# A helical minibinder against a myelin P2-like protein from Comatulida

The site on this myelin P2 protein-like target from Comatulida posed a problem of mixed chemistry. Exposed methionine and branched aliphatic side chains lay along a helical segment and neighbouring loops, interspersed with polar groups, positive charges and free backbone. A partner had to cover the greasy surface without stranding those polar atoms away from water. All structures and binding outcomes described here were computed, and none was checked by experiment.

Target sequence: MPSADKFVGVYGLHKSENFDEYMKALGVGMILRNLGNTAKPTLTVTANGDSLKFFSQTTLKNTTIEFTIGKEAESSTMDGRKIKSTVVWDGEKLKEVQVSVDGKGKTTTIEREMNDEGDLVITCTVDNIVGVRVYRKK

Starting binder, 82 residues: MLENLSEEEKEELFLSSVVRLRNFIKNDPDPEDIKRAKEALKNANKALLKVKGKPESELEEVDRDYNSPKLIEEIKRFFKLK

In silico complex, binder last:
């Protein structure tokens, strides 16, 4: 069984590829996209067994994403969708499919994995548009 | 003048102008104060895009987005305001 402990660390945003297009496809307005392109988050990942906490800090606000692997949860996304999702192992990756609760929002996929350099790679997909953010340990 | 600010100073101005708009929406929702805060935010964003060398078409997109009622809704959602 893969271990969630491999994701634990404190990271800075190292690289972002095509994330503006991902946000645009979700209907995020230009102001919030420009904020996302300007803010420089510090991401702290902690684990307790199969439960993970992703704590993102910026000068504007702090946010927390928490989940337990294998357990369905409801949450809200940055673009305002209320979603249900379950995070599961797919090989060495954590895979999450976010389905809109009201049936009106787009479905998104979030994958989380470590690369060979020890970076946390978070890949977001909507409508075949793929945005990637790479977080590197501080 | 905005044009004399460094890129880093323009980034800081843009981020602070978002916070200022948030504060008016949260604490003092006078339409004239919000209108002025939105205008300041628009100008800071355009100044930042200009120093980054973005084309005029992107500046025009900023104008459209800042005039949309969607902006206030997005700010409220981003900061979890009522």
């Amino acid at each position: 069984m893969p271990s969630a402990d491999k994701f634990v660390g404190v990271y800075g945003l190292h690289k972002s590829e095509n994330f503006d297009e991902y946000m645009k496809a979700l209907g995020v307005g230009m102001i919030l996209r420009n904020l996302g392109n300007t803010a420089k988050p510090t991401l702290t990942v902690t684990a307790n067994g199969d439960s993970l906490k992703f704590f993102s800090q910026t000068t504007l606000k702090n946010t927390t994403i928490e989940f337990t692997i294998g357990k369905e949860a409801e949450s809200s996304t940055m673009d305002g969708r209320k979603i249900k999702s379950t995070v599961v192992w797919d090989g060495e990756k954590l895979k999450e499919v976010q389905v809109s609760v009201d049936g009106k929002g787009k479905t998104t996929t979030i994958e989380r994995e470590m690369n060979d350099e020890g970076d946390l790679v978070i890949t977001c997909t909507v409508d075949n548009i793929v945005g990637v953010r790479v977080y590197r340990k501080k | 003048m905005l044009e004399n600010l460094s890129e880093e100073e323009k980034e800081e101005l843009f981020l602070s102008s978002v916070v200022r708009l948030r504060n008016f929406i949260k604490n003092d929702p006078d339409p004239e104060d919000i209108k002025r805060a939105k205008e300041a935010l628009k100008n800071a964003n355009k100044a930042l895009l200009k120093v980054k060398g973005k084309p005029e078409s992107e500046l025009e997109e900023v104008d459209r987005d800042y005039n949309s009622p969607k902006l206030i809704e997005e700010i409220k959602r981003f900061f979890k305001l009522k």

In the starting model, binder helix 1 lay along target Asn34, Leu35 and Thr38, helix 2 met target Ile31 and Asn34, and helix 3 covered target Met30. Helix 4 ran from the loop at target Gly27 to target Leu60, Lys61 and Asp79. Each mutant was made from the best design so far, called the baseline, and compared with it. Substitutions always refer to the binder.

## The hydrophobic patch and its polar rim

L41S/F78I was predicted to weaken binding severely. In the baseline, binder Leu41 on helix 2 rested on target Ile31, while binder Phe78 on helix 4 packed against target Leu35 and Lys61 and made a backbone hydrogen bond to the latter. The mutant could not be placed on the target with confidence. Serine offered little nonpolar surface and isoleucine lacked the broad ring, so either substitution might have undermined the packing.

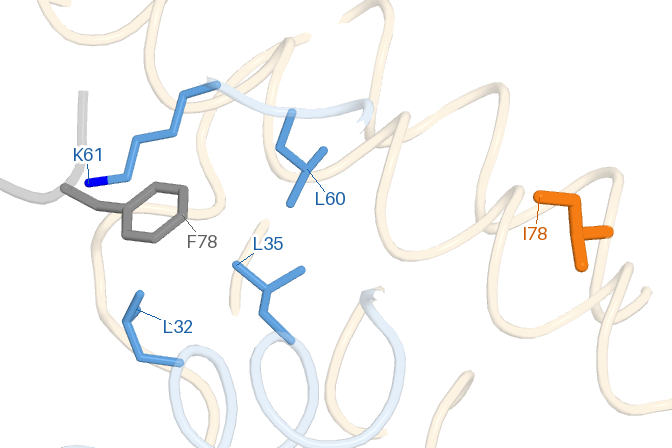
F78I, with the mutant overlaid on the baseline pose, near target Leu32, Leu35, Leu60 and Lys61; in the close-ups the old side chain is gray, the new one orange and target residues blue. Dashes in these pictures mark polar contacts in a single prediction; the description keeps to bonds found in a majority of the models.

With N45M/K70G, predicted affinity fell. Binder Asn45 on helix 2 had hydrogen-bonded to target Asn34. Methionine touched target Met30, Ile31 and Asn34 but could not reproduce that bond. Glycine on helix 4 gave up the hydrogen bond from binder Lys70 to the backbone of target Gly27, and binder Arg77 lost contact with target Asp79. The added nonpolar contact apparently did not repay these losses, although glycine may also have loosened the helix.

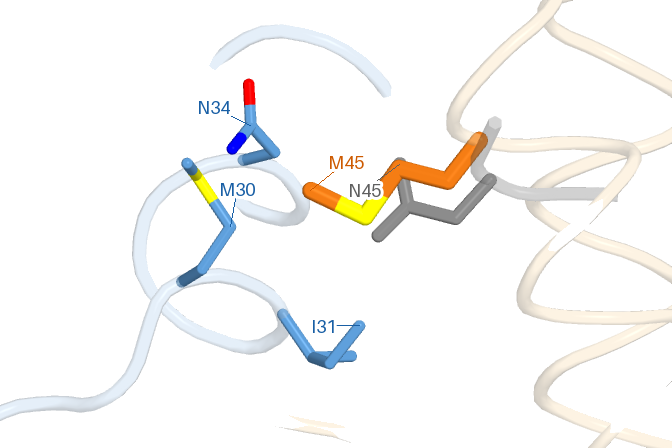
N45M beside target Met30, Ile31 and Asn34.

The E11H/L15V mutant came out behind in the prediction. On helix 1, binder Glu11 had packed on target Thr38 and formed a salt bridge with target Lys40. Histidine kept the packing and added a hydrogen bond to Thr38, but lost the charge pair. Binder Leu15 had spanned target Thr38 and Leu60, whereas the shorter valine reached only Leu60. Binder Phe14 also lost its contact with Thr38, suggesting that helix 1 sat less snugly.

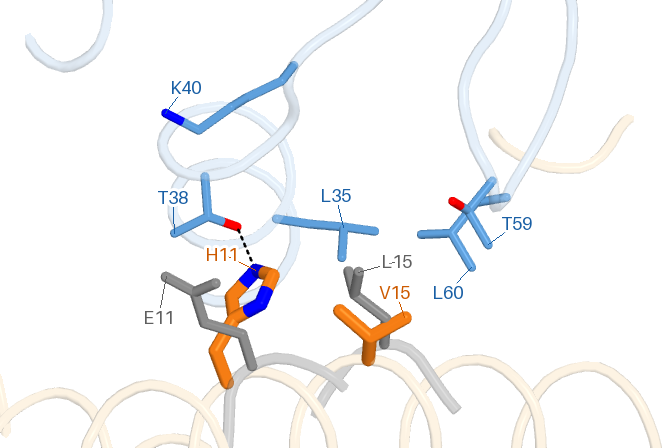
E11H and L15V with target Leu35, Thr38, Lys40, Thr59 and Leu60.

## The flanks at target Met30 and Thr38

L49M alone caused the modelled interface to deteriorate sharply. Binder Leu49 on helix 2 had only grazed target Met30 and Asn34, yet methionine left no reliable bound arrangement. Such marginal contacts did not explain the result. The branched leucine may have helped to hold the binder's own helices in position.

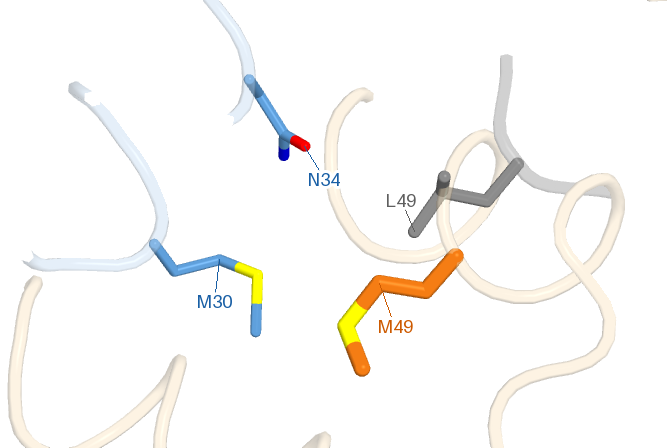
L49M near target Met30 and Asn34.

E58I/K70S underperformed by a wide margin in silico. Binder Glu58 on helix 3 had packed against target Met30, as the methylene groups of a glutamate can while its charged tip stays solvated. Binder Lys70 had reached the backbone of target Gly27. No dependable complex emerged for the mutant. Isoleucine might seem a natural partner for methionine, but it removed a charge and added branching next to the backbone, while serine was probably too short to replace lysine.

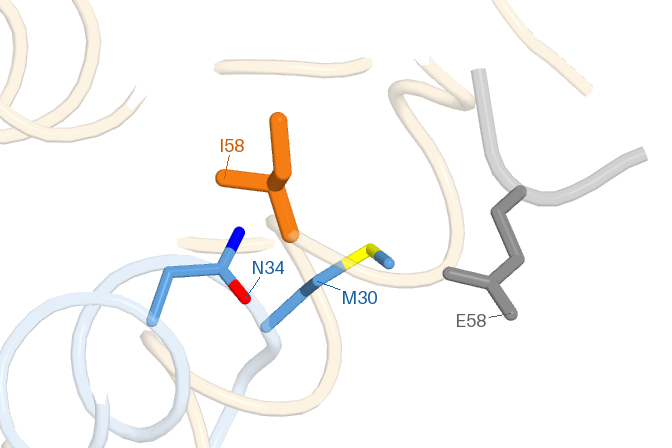
E58I, with the mutant overlaid on the baseline pose, near target Met30 and Asn34.

Predicted affinity dropped steeply for L48M/E58W. Binder Leu48 on helix 2 had made only glancing contact with target Thr38, and the mutant had no well-defined pose in which to examine either new side chain. Tryptophan may have been a poor fit where binder Glu58 had met target Met30, or methionine may have disturbed packing within the binder.

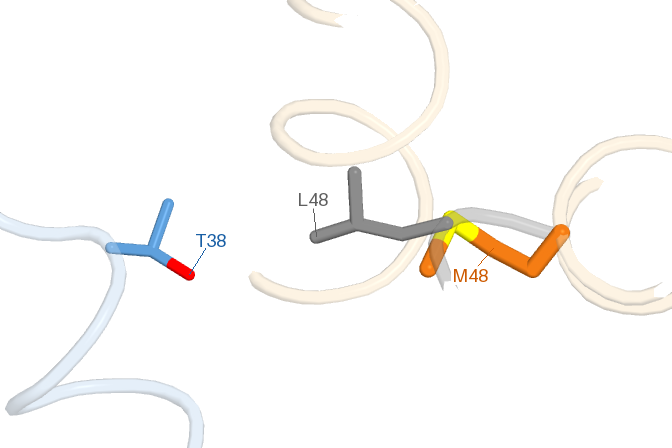
L48M, with the mutant overlaid on the baseline pose, near target Thr38.

E11N/E58T came out far behind in the prediction. Asparagine at binder position 11 still packed on target Thr38 but, being neutral, could not form the salt bridge with target Lys40. Threonine at binder position 58 made no consistent contact in place of the packing on target Met30, and binder Arg77 lost target Asp79. Shortening and neutralizing both glutamates plausibly weakened two separate edges of the interface.

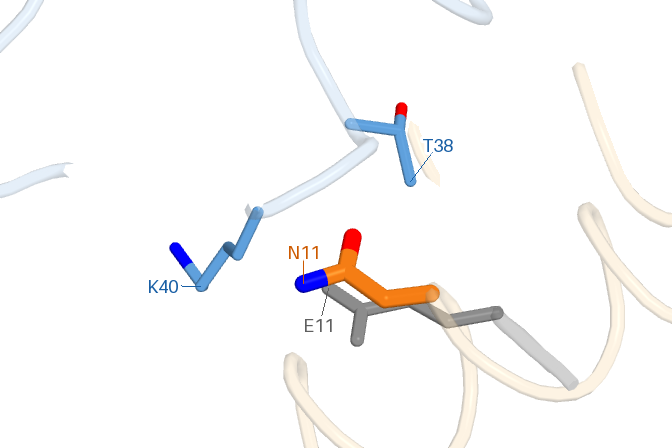
E11N beside target Thr38 and Lys40.

For E11S/E61Q, the modelled interface deteriorated. Serine at binder position 11 scarcely reached target Thr38 and made no salt bridge. On helix 3, glutamine packed on target Met30 as binder Glu61 had. Elsewhere, binder Val18 gained contact with target Leu60, but binder Asn45 lost its packing on target Asn34, and binder Asp65 lost both its packing and its hydrogen bond to the backbone at target Met30. These distant changes suggested a shift in how the binder sat. The starting design remained the baseline.

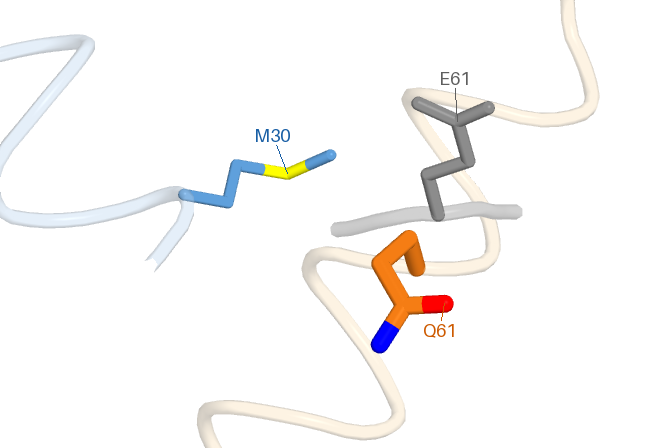
E61Q beside target Met30.

## Helices 2 to 4 over target Ile31 and Leu60

L41V was predicted to strengthen binding. Valine only brushed target Ile31, on which binder Leu41 had packed, but helix 3 took up the contact: binder Val62 now packed on Ile31, and binder Asp65 hydrogen-bonded to its backbone. The smaller side chain probably let this part of the target settle closer to helix 3. Valine also remained nonpolar, unlike the serine tried earlier alongside F78I. This mutant became the baseline.

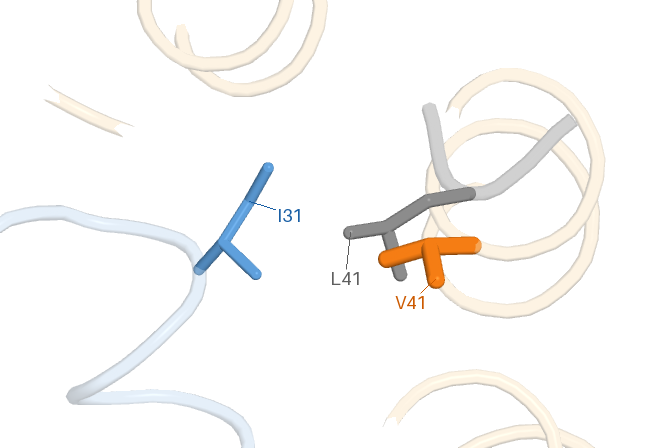
L41V beside target Ile31.

E74S/F78A lowered predicted affinity. In the new baseline, binder Phe78 packed against target Leu32, Leu60, Lys61 and Met78. Alanine retained only the backbone hydrogen bond to Lys61, which required no side chain. Nearby on helix 4, serine preserved the contact of binder Glu74 with target Leu32 but lost its hydrogen bond to the backbone of target Gly29. Both truncations removed interactions, and their costs could not be separated.

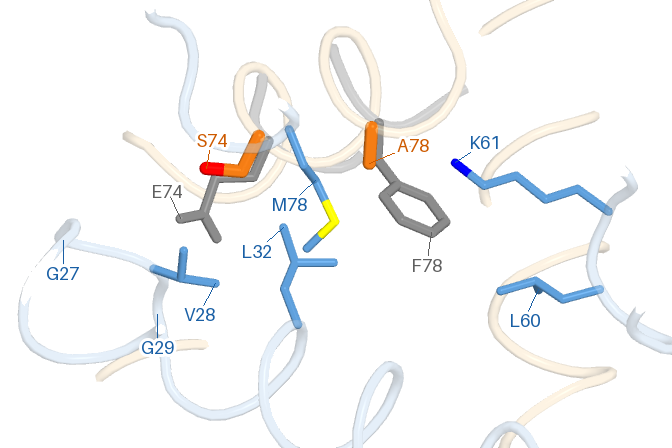
E74S and F78A with target Gly29, Leu32, Leu60, Lys61 and Met78.

V18R/E58F was predicted to weaken binding greatly. Binder Val18 on helix 1 had packed on target Leu35, and binder Glu58 on target Met30, but no credible pose was obtained for the mutant. Arginine would have brought a long, charged side chain into a nonpolar contact, and phenylalanine again removed the glutamate at position 58. Either could have been responsible.

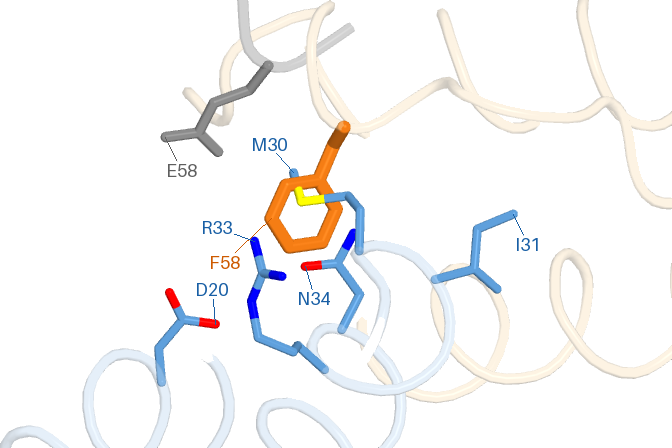
E58F, with the mutant overlaid on the baseline pose, near target Met30, Ile31, Arg33 and Asn34.

In silico, E61Q/F78W underperformed the baseline. Binder Glu61 by now formed a salt bridge with target Arg33, and glutamine lost this while still packing on target Met30. Tryptophan kept the contacts of binder Phe78 with target Leu32, Leu60 and Lys61, including the backbone hydrogen bond, but lost target Met78. Binder Asp65 also lost its packing on target Gly29 and its bond to the backbone of target Ile31. Both mutants containing E61Q had thus disturbed Asp65, hinting that the charge helped to position helix 3.

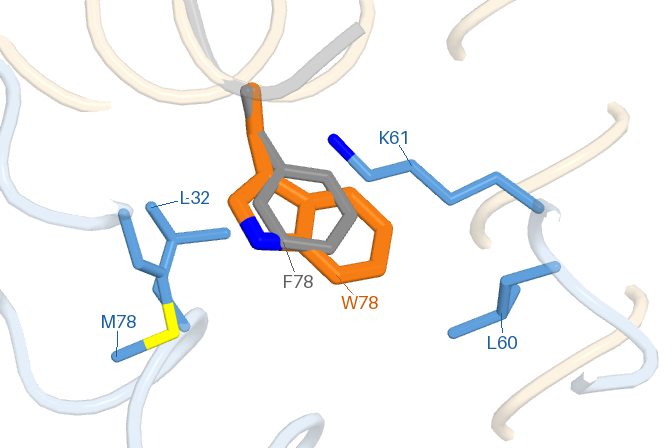
F78W among target Leu32, Leu60, Lys61 and Met78.

The modelled interface deteriorated drastically with L49M/D65G. Binder Asp65 had packed along target Gly29, Met30 and Ile31 and accepted hydrogen bonds from the backbone of the last two, a role well suited to a carboxylate near the start of a helix. Glycine had no side chain to do this, and the mutant's placement was uncertain. However, L49M alone had done the same to the starting design, so the cost of D65G remained unknown.

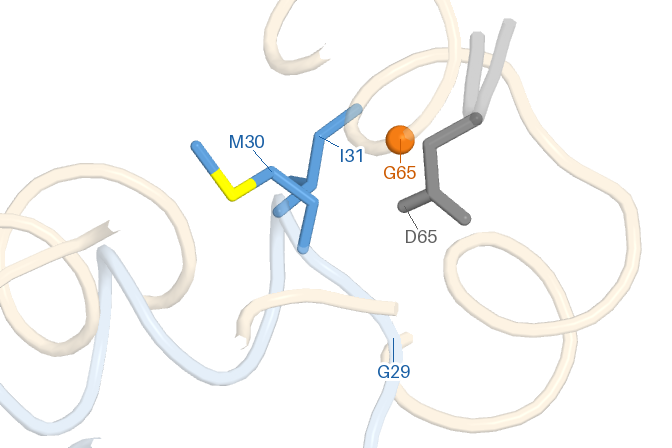
D65G, with the mutant overlaid on the baseline pose, near target Gly29, Met30 and Ile31.

## Helix 1 along target Leu35, Thr38 and Leu60

L15M/V19L came out ahead in the prediction. Methionine at binder position 15 packed on target Thr38 and Leu60, as leucine had, and leucine at binder position 19 packed on Leu60, as valine had. The unchanged partners did not explain the gain, though the longer side chains may have filled the space around Leu60 more completely. Both substitutions joined L41V in the baseline.

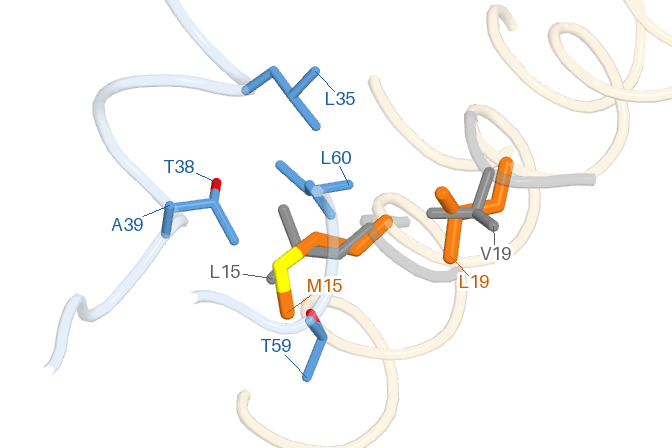
L15M and V19L with target Leu35, Thr38, Ala39, Thr59 and Leu60.

With M15L/V18A, predicted affinity rose. The restored binder Leu15 reached target Ala39 as well as Thr38 and Leu60, and alanine kept the contact of binder Val18 with target Leu35. Binder Phe14, Ile75 and Phe79 gained packing on target Thr38, Leu32 and Leu60, respectively. In exchange, binder Asp65 lost its hydrogen bond to the backbone of target Met30, and binder Phe78 lost contact with target Leu35. Less bulk at position 18 may have allowed closer seating, although V18A was never tested alone. The mutant was carried forward as the baseline.

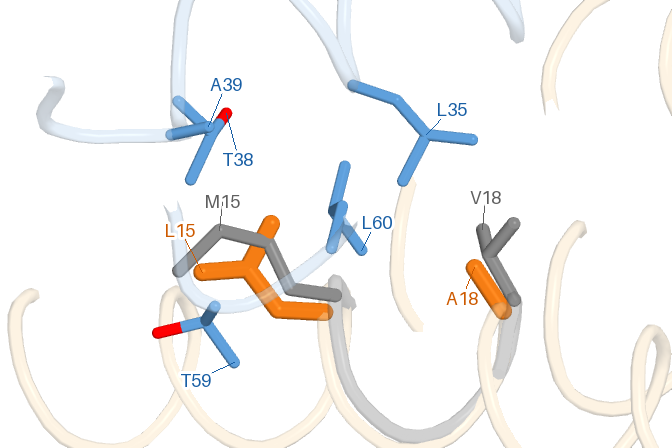
M15L and V18A with target Leu35, Thr38, Ala39, Thr59 and Leu60.

F14H/E58R fell far behind in silico. Binder Phe14 had covered target Asn34, Leu35 and Thr38, whereas the smaller, more polar histidine touched only Asn34. Arginine at binder position 58 hardly met target Met30, and binder Asp65 lost its bond to the backbone of target Ile31. Reduced nonpolar coverage and a charge reversal on the helix facing target Arg33 were both plausible causes.

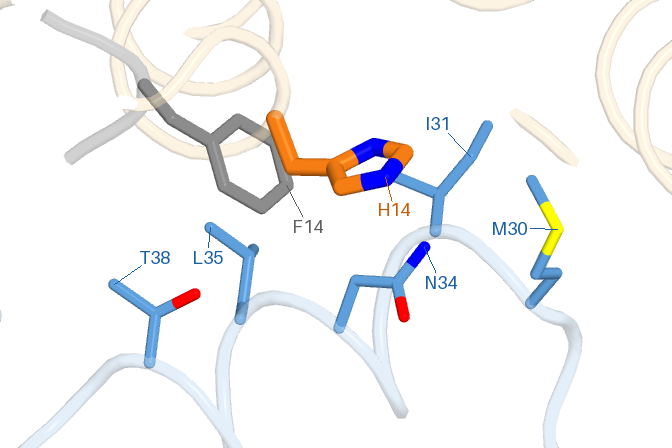
F14H with target Met30, Ile31, Asn34, Leu35 and Thr38.

## The complete interface

The best design carried V18A/V19L/L41V relative to the start, with position 15 returned to leucine. It far outperformed the starting design in silico, and its interface was modelled with confidence.

Final binder: MLENLSEEEKEELFLSSALRLRNFIKNDPDPEDIKRAKEAVKNANKALLKVKGKPESELEEVDRDYNSPKLIEEIKRFFKLK

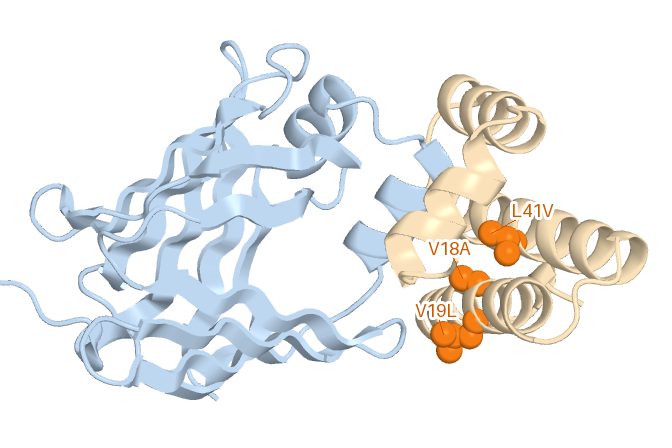
The final complex, with the target in pale blue, the binder in pale orange and side chains that differ from the start as orange spheres.

The predictions favored closely fitted nonpolar side chains over target Ile31, Leu32, Leu35 and Leu60. Binder Phe14 and Phe78 supplied broad aromatic surfaces, supported by Leu15, Leu19, Val62, Leu71, Ile75 and Phe79. Small nonpolar residues suited binder positions 18 and 41, with Val41 the only gain traced to a single substitution.

At the rim, the favored binder paired Asn45 with target Asn34, Glu61 with target Arg33, and Asp65 and Glu74 with the backbone of target Ile31 and Gly29. It also kept Glu11 against target Thr38, although the salt bridge to target Lys40 was absent from the final model, and Glu58 against target Met30. Every mutant that replaced Glu58 was predicted to bind far more weakly, but each carried a second substitution.

With the same caution about paired changes, the predictions argued against removing these acidic side chains, replacing either aromatic anchor, or placing polar or charged residues in the nonpolar centre. Methionine at binder position 49 was disfavored even on its own, so a residue that scarcely touched this target was not necessarily free to change.